# Side-chain replacements in an antibody Fv against an HxlR-type protein

The target was an HTH hxlR-type domain-containing protein from Lactobacillales.

Target sequence: MEKERCLRELALPLLGKWSIFIVLTLSEEEMYFAQLEREIGMISRKMLSQTLNDLIEIHIVYKKGESSTGQKTYYGLTPLGKSLLPHVYGLKNWMIANEEFLRKK

Starting Fv, with heavy and light chains each numbered sequentially: VH: EVQLVQSGAEVKKPGESLKISCKGSGYDFTYFDIGWVRQMPGKGLEWMGIIYIYGSIIRYSPSFQGQVTISADKSITTAYLQWSSLKASDTAMYYCARLGFFLSRYFKYWGQGTLVTVSS VL: DIVMTQTPLSSPVTLGQPASISCRSSQSLLGSDGHNKLSWLQQRPGQPPRLLIYKGSLRKSGVPDRFSGSGAGTDFTLKISRVEAEDVGVYYCMQDLELPFTFGGGTKVEIK

The predicted pose of the binder on its target:
Amino acid sequence: MEKERCLRELALPLLGKWSIFIVLTLSEEEMYFAQLEREIGMISRKMLSQTLNDLIEIHIVYKKGESSTGQKTYYGLTPLGKSLLPHVYGLKNWMIANEEFLRKK
Amino acid sequence: EVQLVQSGAEVKKPGESLKISCKGSGYDFTYFDIGWVRQMPGKGLEWMGIIYIYGSIIRYSPSFQGQVTISADKSITTAYLQWSSLKASDTAMYYCARLGFFLSRYFKYWGQGTLVTVSS
Amino acid sequence: DIVMTQTPLSSPVTLGQPASISCRSSQSLLGSDGHNKLSWLQQRPGQPPRLLIYKGSLRKSGVPDRFSGSGAGTDFTLKISRVEAEDVGVYYCMQDLELPFTFGGGTKVEIK
């Protein structure tokens, strides 16, 4: 039995500003870096690279392919990463159900 | 391969009920939402409403609120559009469309359409 | 409701020449995420609509690069750099900033 690590340390890569958006963007298909940058929008290339690496380190995202002329590196969700999706959609559903209150001025 | 396959064309009389279907395949049905769009003969596109599949939450266009019922059956990956009493003015092509991923509300994939003709 | 106005209503084009379609919204379509909530759809004769452009300028996978979307806020343009026979049809803009979603009236592209 492995020693328990602090859950806060494991959660930090998932609680970043862009982490969940990256996970959602990769939910349907693999994408290369430039596609992710375009899909997400207001993220810097530095922040996208850093967040992808953090998500790879905790086994949520994988990197596939090799950088070379004519070859592209793709990012996608691991099976563990895909297992996060039901929880994200639960939050989405809660927000939709409470939209009136969340929109109050 | 994402596909939305709609039920076949219908010829109905005023006052009859109707339920048309939209079956999604090639993706996880519960994670993507379905919108319904009407196109009257020779006219443009009109948004009718959306069903948020995961929680079965429905939002109608004000123009269609109380005129139709939107629903889904997750177990057979199918969304529905239903009338309790058809009118001649319901004659139109009806499309289902799947939205993009989470909070993306553009219509990424479209069904082939179901022609509904209501005449005496 | 956000009103979407398309011009022209009809765009007859010589094969191989460019086409340009305008869409104007009654209010800004710029979302808080920095994306313009504007899509372009193509409906070929006898076919369902299909998505060409989303978020104002992003091309859906599989759409030829002769289609491009530009603009921001209230003014948007779809361009076809070299019109082909298969591009004949009606083009619609659509906003998804707020419910109800609304469409432009459509622009018919045809070969003259």
């Amino acid at each position: 039995m492995e020693k328990e690590r602090c859950l806060r340390e494991l959660a930090l890569p998932l609680l970043g500003k862009w982490s969940i958006f990256i996970v959602l963007t990769l939910s349907e298909e693999e994408m290369y870096f430039a596609q992710l940058e375009r899909e997400i929008g207001m993220i810097s290339r530095k922040m996208l690279s850093q967040t992808l690496n953090d998500l790879i380190e905790i086994h949520i995202v994988y990197k596939k392919g090799e950088s070379s002329t004519g070859q592209k590196t793709y990012y996608g969700l691991t099976p563990l990463g895909k297992s996060l999706l039901p929880h994200v959609y639960g939050l989405k559903n809660w927000m939709i159900a409470n939209e009136e209150f969340l929109r109050k001025k | 391969e994402v596909q939305l396959v709609q039920s076949g064309a219908e010829v109905k009389k005023p006052g009859e009920s109707l339920k048309i279907s939209c079956k999604g395949s090639g993706y996880d049905f519960t994670y993507f939402d379905i919108g319904w769009v009407r196109q009257m003969p020779g006219k443009g596109l009109e948004w009718m409403g959306i069903i948020y599949i995961y929680g079965s939450i429905i939002r109608y266009s004000p123009s269609f609120q109380g005129q139709v019922t939107i629903s889904a059956d997750k177990s057979i990956t199918t969304a529905y559009l239903q009338w309790s009493s058809l009118k001649a003015s319901d004659t139109a092509m009806y499309y289902c469309a799947r939205l993009g991923f989470f909070l993306s509300r553009y219509f990424k994939y479209w069904g082939q359409g179901t022609l509904v003709t209501v005449s005496s | 409701d956000i009103v979407m106005t398309q011009t022209p209503l009809s765009s007859p084009v010589t094969l191989g020449q460019p086409a340009s379609i305008s869409c104007r919204s009654s209010q800004s379509l710029l979302g808080s995420d920095g994306h313009n909530k504007l899509s372009w759809l193509q409906q070929r004769p006898g076919q369902p609509p299909r998505l060409l452009i989303y978020k104002g300028s992003l091309r859906k996978s599989g759409v030829p690069d002769r289609f491009s979307g530009s603009g921001a806020g209230t003014d948007f343009t779809l361009k076809i750099s070299r019109v082909e026979a298969e591009d004949v049809g009606v083009y619609y803009c659509m906003q998804d900033l707020e419910l109800p979603f609304t469409f432009g009236g459509g622009t018919k592209v045809e070969i003259k």

Every structure and binding outcome here came from computation, not experiment.

## Trial 1: heavy Phe102Gly

Glycine replaced heavy Phe102, a CDR-H3 residue that lay against target Leu24 and Lys92. Modelled in complex with the target, the variant was seemingly a stronger binder, and it became the incumbent.

The glycine backbone hydrogen-bonded to target Tyr89 and Lys92. Heavy Phe101 traded target Leu24 for Met31 and Glu39, and heavy Gly55 gained a backbone hydrogen bond to target Asn93. Removing the ring probably let the main chain settle closer.

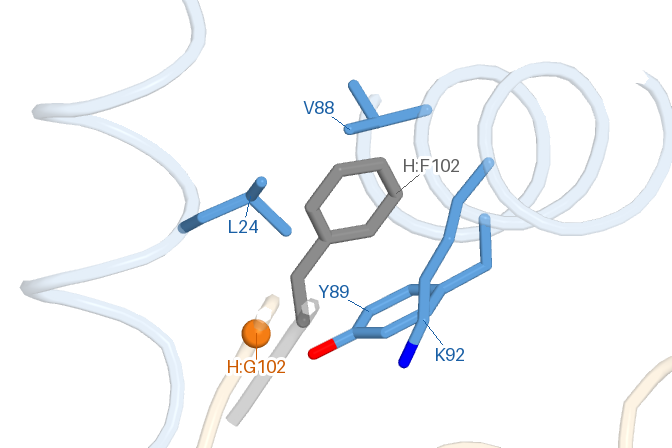
Heavy Phe102Gly is shown with the old residue gray, the new one orange, and target Leu24, Val88, Tyr89 and Lys92 blue. The close-ups each come from a single predicted structure, whose polar contacts are dashed; the text follows the consensus of the predictions, so the two can differ.

## Trial 2: heavy Phe101Arg

Neighbouring heavy Phe101, which touched target Thr25, Met31 and Glu39, became arginine. Predicted binding remained comparable, so the incumbent stayed.

Arginine formed salt bridges with target Glu28 and Glu39 and bonded to the Thr25 backbone, while light His35 lost its hydrogen bond to target Ile40. The cost of desolvating the charges may have cancelled the gains.

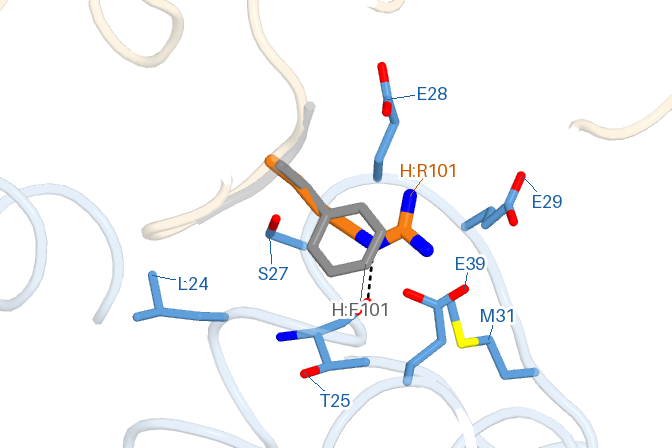
Heavy Phe101Arg is shown with target Thr25, Glu28, Met31 and Glu39.

## Trial 3: heavy Gly102Glu

Glutamate replaced heavy Gly102, whose backbone bonded to target Tyr89 and Lys92. This binder was a weaker predicted hit than the incumbent and was dropped.

Those bonds disappeared, and the carboxylate sat near target Glu39, which lost its contact with heavy Phe101. Charge repulsion probably compounded the cost of fitting a side chain here.

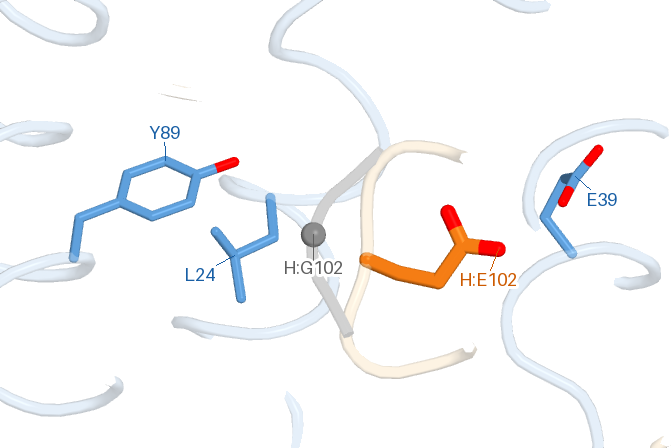
Heavy Gly102Glu is shown with target Leu24, Glu39 and Tyr89.

## Trial 4: light Asp33Phe

Light Asp33 in CDR-L1, which only grazed target Ile40, Gly41 and Met42, became phenylalanine. The modelled variant seemed no different as a binder and was not kept.

The ring met target Phe21, but this aromatic contact was perhaps too peripheral to matter.

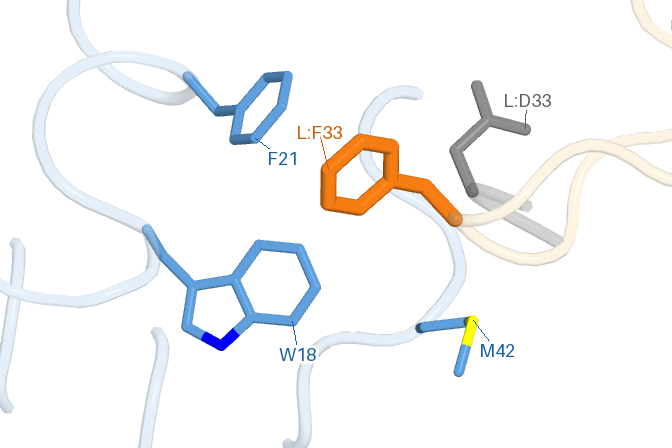
Light Asp33Phe is shown with target Trp18, Phe21 and Met42.

## Trial 5: heavy Tyr106Phe

Phenylalanine replaced heavy Tyr106, a CDR-H3 residue that brushed target Glu39. Computed binding remained comparable, and the incumbent stood.

The new ring made no lasting contact with the target, and the hydroxyl had apparently contributed little.

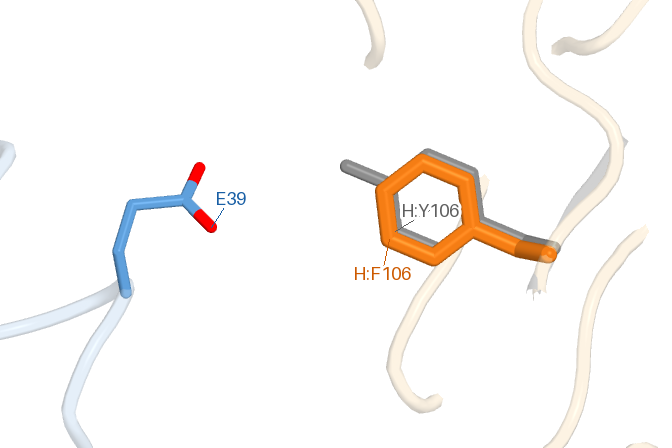
Heavy Tyr106Phe is shown with target Glu39.

## Trial 6: heavy Tyr54Phe, heavy Phe101Tyr and light Arg59Leu

Before these replacements, heavy Tyr54 in CDR-H2 rested on target Pro86, Tyr89, Gly90 and Asn93 and hydrogen-bonded to the Pro86 backbone. Heavy Phe101 touched target Thr25, Met31 and Glu39, while light Arg59 in CDR-L2 had no regular partner. The combination was a stronger predicted hit and became the incumbent.

Heavy Phe54 kept the packing without the hydrogen bond. Heavy Tyr101 lay against target Leu24, Thr25 and Glu39 and hydrogen-bonded to that glutamate, while light Leu59 stayed unengaged. Adding a donor to the ring at heavy 101 plausibly helped, but no replacement was tested alone.

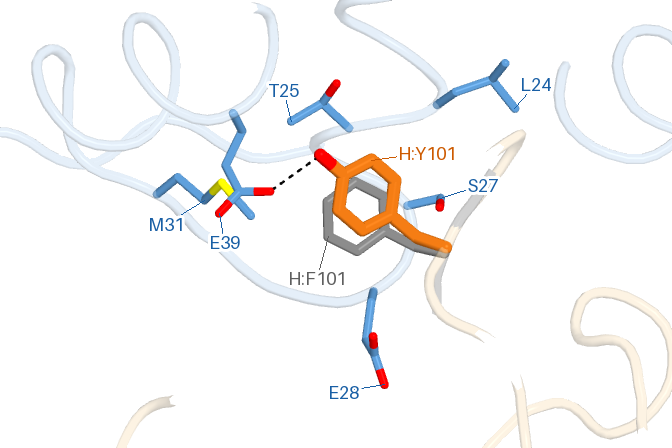
Heavy Phe101Tyr is shown with target Leu24, Thr25, Met31 and Glu39.

## Trial 7: heavy Phe54Asp

Aspartate replaced heavy Phe54, which covered target Pro86, Tyr89, Gly90 and Asn93. In the modelled complex the variant was seemingly a weaker binder, and it was set aside.

Aspartate hydrogen-bonded to target Asn93 but left the rest of the patch, and heavy Gly55 and Ile57 lost their hold on that asparagine. This helical face probably suited a broad ring better than a small charged group.

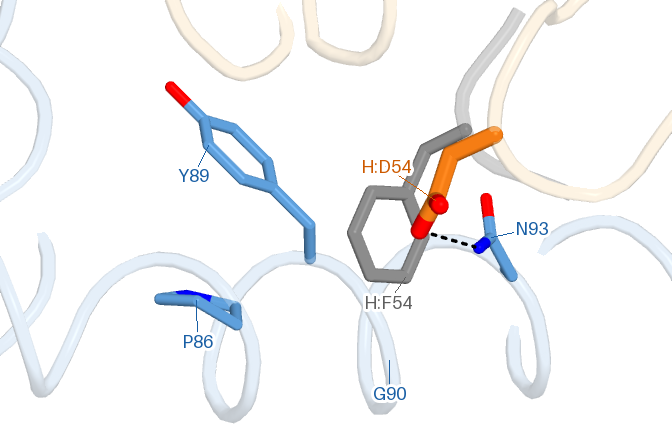
Heavy Phe54Asp is shown with target Pro86, Tyr89, Gly90 and Asn93.

## Trial 8: heavy Phe32Tyr, Tyr52Phe and Gly102Phe

Beforehand, heavy Phe32 in CDR-H1 touched target Glu28, heavy Tyr52 in CDR-H2 touched target Ile96, and heavy Gly102 bonded to target Tyr89 and Lys92. Predicted binding after the replacements deteriorated sharply, and the incumbent stayed.

Heavy Tyr32 and Phe52 kept those partners. Heavy Phe102 pressed against target Leu24, Val88, Tyr89 and Lys92 but lacked the backbone bond to Lys92, and heavy Tyr101 lost its bond to target Glu39. Given trial 1, the restored bulk was the likeliest cause, although the other replacements may have contributed.

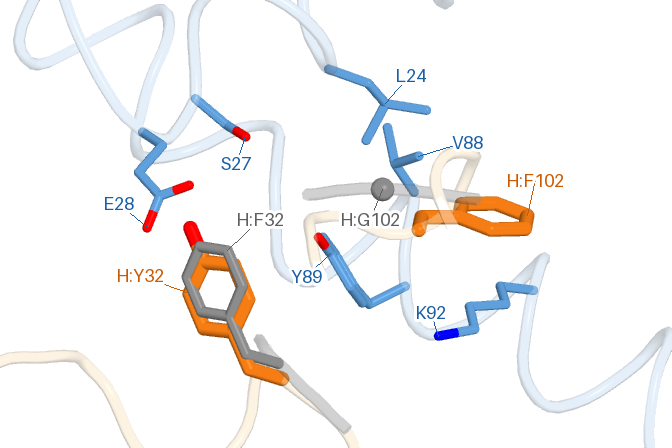
Heavy Gly102Phe and Phe32Tyr are shown with target Leu24, Glu28, Tyr89 and Lys92.

## Trial 9: heavy Leu103Gln

Heavy Leu103 in CDR-H3, which leaned on target Phe21 and Lys92, became glutamine. This binder was a weaker predicted hit than the incumbent and was discarded.

Glutamine only skimmed target Phe21 and Leu24, its polar amide presumably a poor match for that greasy surface.

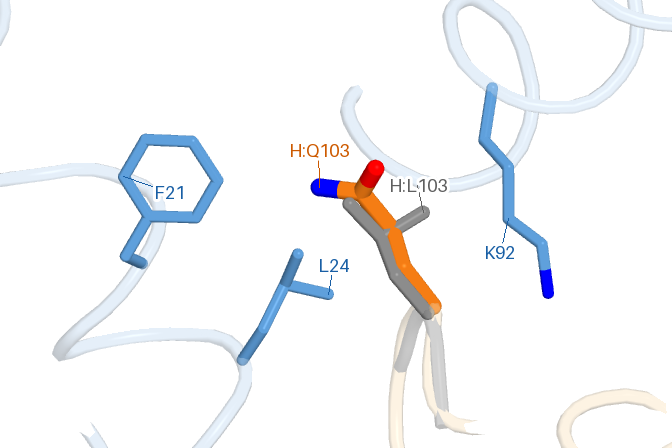
Heavy Leu103Gln is shown with target Phe21, Leu24 and Lys92.

## Trial 10: light Glu98Gln

Glutamine replaced light Glu98 in CDR-L3, which had no persistent target contact. The modelled variant appeared to bind no differently, and the incumbent remained.

Glutamine found no partner either, so the charge here probably mattered little.

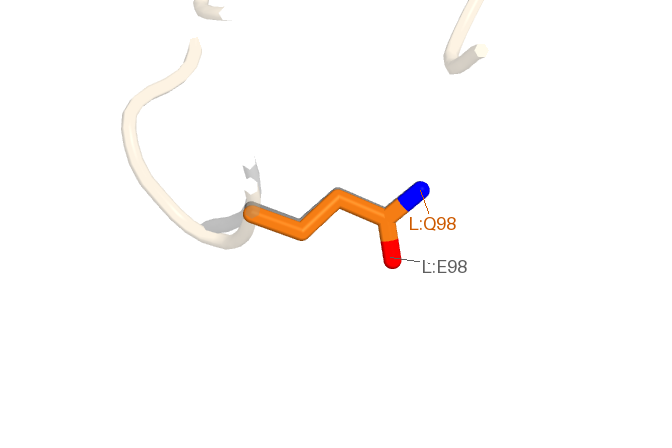
Light Glu98Gln is shown with no target residue near enough to draw.

## Trial 11: heavy Phe32Ile, Arg59Lys and Gly102Ile

In the incumbent, heavy Phe32 touched target Glu28, heavy Arg59 in CDR-H2 hydrogen-bonded to the target Ile96 backbone, and heavy Gly102 bonded to target Tyr89 and Lys92. Computed binding after the replacements deteriorated greatly, and none was kept.

The variant could not be placed reliably on the target, so contacts offered no explanation. A branched side chain at heavy 102 was a reasonable suspect, but was never tested separately.

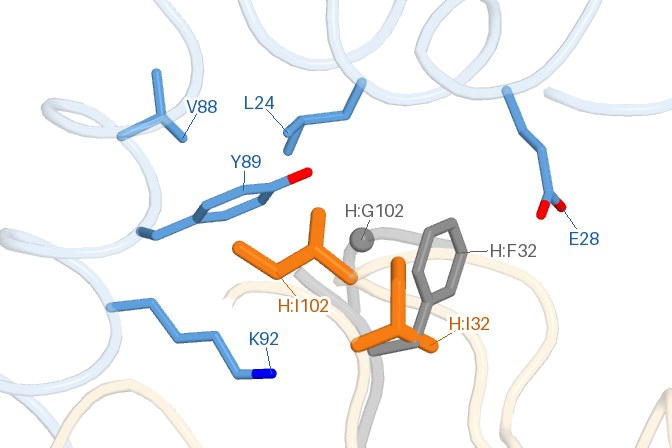
Heavy Gly102Ile and Phe32Ile are shown with target Leu24, Glu28, Tyr89 and Lys92.

## Trial 12: heavy Lys108His

Histidine replaced heavy Lys108 in CDR-H3, which formed a salt bridge with target Glu28. This binder was predicted to be a comparable hit to the incumbent, which stayed.

Histidine scarcely reached the glutamate. The bridge seemed dispensable, perhaps because heavy Arg98 also paired with that carboxylate.

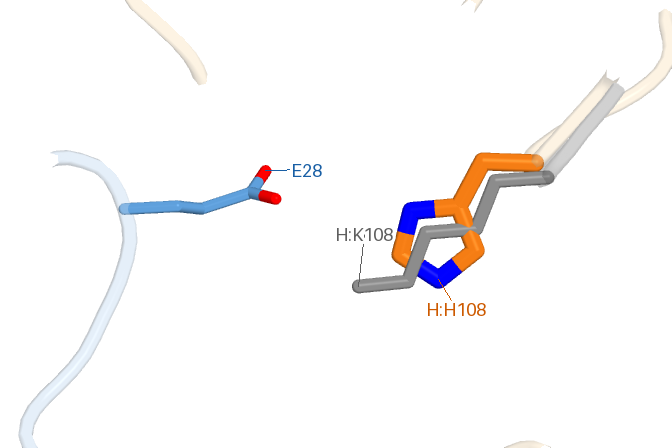
Heavy Lys108His is shown with target Glu28.

## Trial 13: heavy Leu103Phe

Heavy Leu103, still against target Phe21 and Lys92, became phenylalanine. Modelled with the target, the variant was seemingly a stronger binder and took over as incumbent.

The ring retained those contacts and added target Leu24, probably filling the hydrophobic patch more completely.

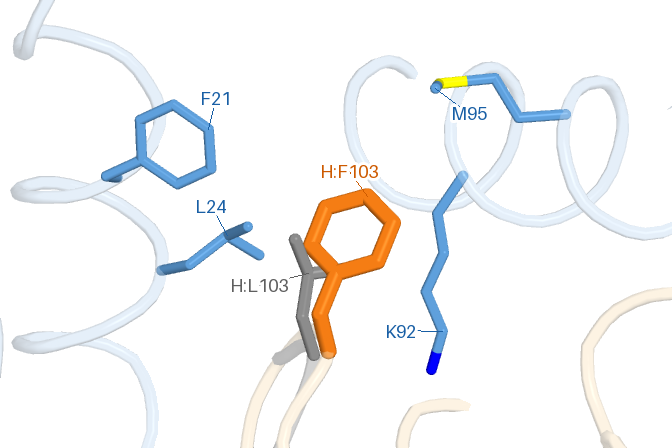
Heavy Leu103Phe is shown with target Phe21, Leu24, Lys92 and Met95.

## Trial 14: heavy Phe103Tyr

Tyrosine replaced heavy Phe103, which nestled against target Phe21, Leu24 and Lys92. Predicted binding deteriorated, so phenylalanine stayed.

Tyrosine touched the same residues, leaving the loss unexplained by contacts. As with glutamine, placing a polar group in this patch may have been costly.

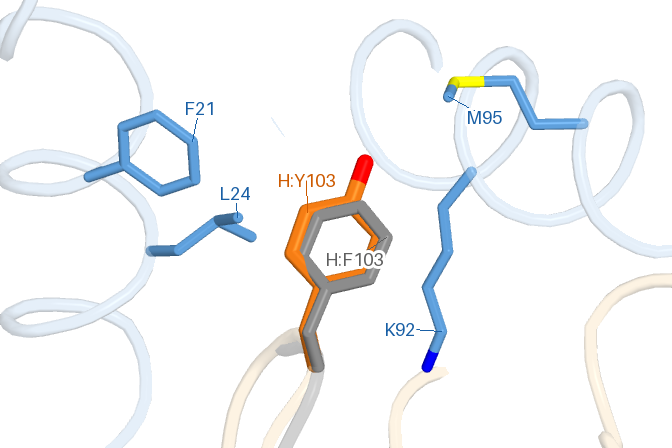
Heavy Phe103Tyr is shown with target Phe21, Leu24, Lys92 and Met95.

## Trial 15: heavy Phe32Lys, Tyr52Val and Tyr101Asn

Heavy Phe32 had touched target Glu28, heavy Tyr52 target Ile96, and heavy Tyr101 target Leu24, Thr25 and Glu39. The binder with these replacements was a far weaker predicted hit than the incumbent and was dropped.

Heavy Lys32 and Val52 retained the old partners, and the lysine also bonded to target Tyr89. Heavy Asn101 abandoned the tyrosine's site for target Glu28, while heavy Tyr31 and Phe54 slipped off target Leu85 and Pro86, respectively. Lost aromatic packing probably outweighed the new hydrogen bonds, though no single replacement could be blamed.

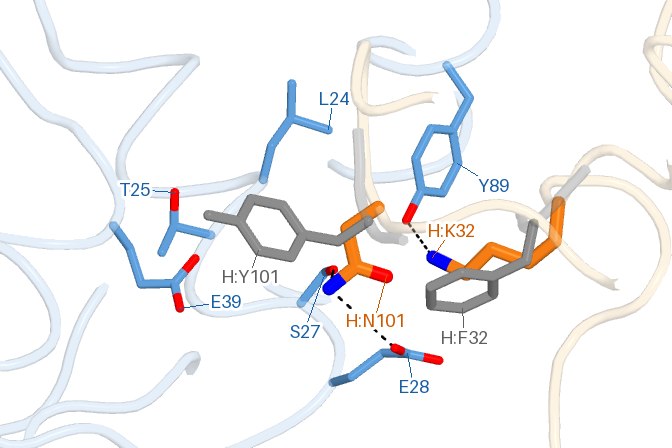
Heavy Tyr101Asn and Phe32Lys are shown with target Leu24, Thr25, Glu28, Glu39 and Tyr89.

## Trial 16: heavy Tyr31Ile, Arg98Asn and Tyr101Leu

Heavy Tyr31 in CDR-H1 had covered target Leu85, Pro86 and Tyr89. In CDR-H3, heavy Arg98 paired with target Glu28, and heavy Tyr101 engaged target Leu24, Thr25 and Glu39. The modelled variant was seemingly a much weaker binder, and the incumbent stood.

Heavy Ile31 reached only target Tyr89, heavy Asn98 lost the salt bridge, and heavy Leu101 shifted to target Ser27 and Glu28. Reduced packing and lost charge pairing could each have contributed.

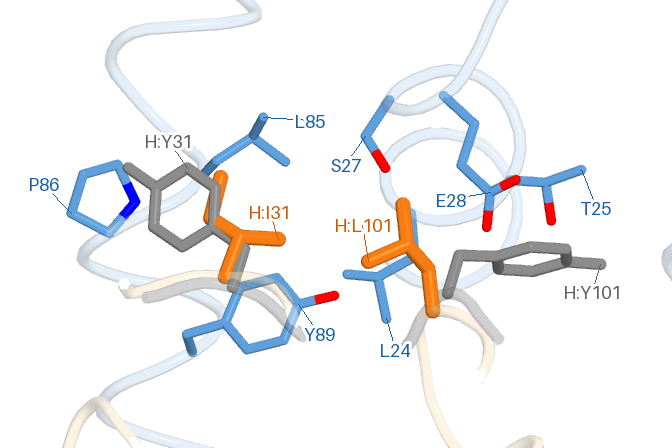
Heavy Tyr101Leu and Tyr31Ile are shown with target Ser27, Glu28, Glu39, Leu85, Pro86 and Tyr89.

## The final design and the target's preferences

The best design came from trial 13 and carried heavy Tyr54Phe, Phe101Tyr, Phe102Gly and Leu103Phe with light Arg59Leu. It was predicted to bind far better than the start, with moderate confidence in the modelled interface.

Final sequence: VH: EVQLVQSGAEVKKPGESLKISCKGSGYDFTYFDIGWVRQMPGKGLEWMGIIYIFGSIIRYSPSFQGQVTISADKSITTAYLQWSSLKASDTAMYYCARLGYGFSRYFKYWGQGTLVTVSS VL: DIVMTQTPLSSPVTLGQPASISCRSSQSLLGSDGHNKLSWLQQRPGQPPRLLIYKGSLLKSGVPDRFSGSGAGTDFTLKISRVEAEDVGVYYCMQDLELPFTFGGGTKVEIK

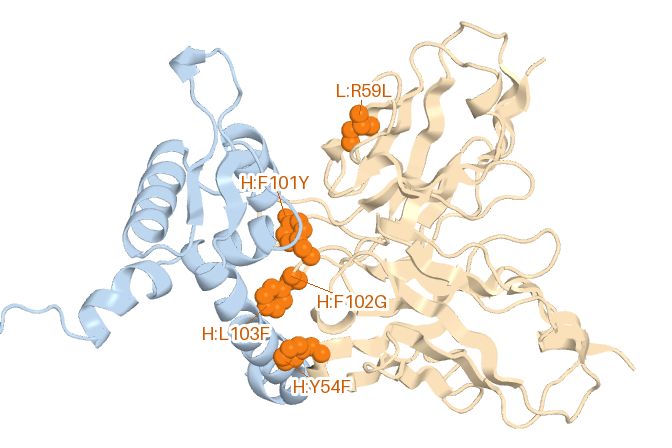
The final complex is shown with the target pale blue, the binder pale orange, and side chains that differ from the start as orange spheres.

The predictions most clearly favored glycine at heavy 102, whose backbone reached target Tyr89 and Lys92, and phenylalanine at heavy 103, against target Phe21, Leu24 and Lys92. They also favored a ring at heavy 54, along the target helix from Pro86 to Asn93. Heavy 101 seemed to suit a large side chain reaching target Thr25 and Glu39. Support for aromatics at heavy 31, 32 and 52, and for heavy Arg98 opposite target Glu28, came only from contacts and combined replacements. Light His35, Tyr54 and Lys55 held the region around target Glu39 but were never varied.

The predictions disfavored bulk or negative charge at heavy 102, polar groups at heavy 103 and aspartate at heavy 54. Extra salt bridges at heavy 101 and single replacements at the rim brought no predicted gain.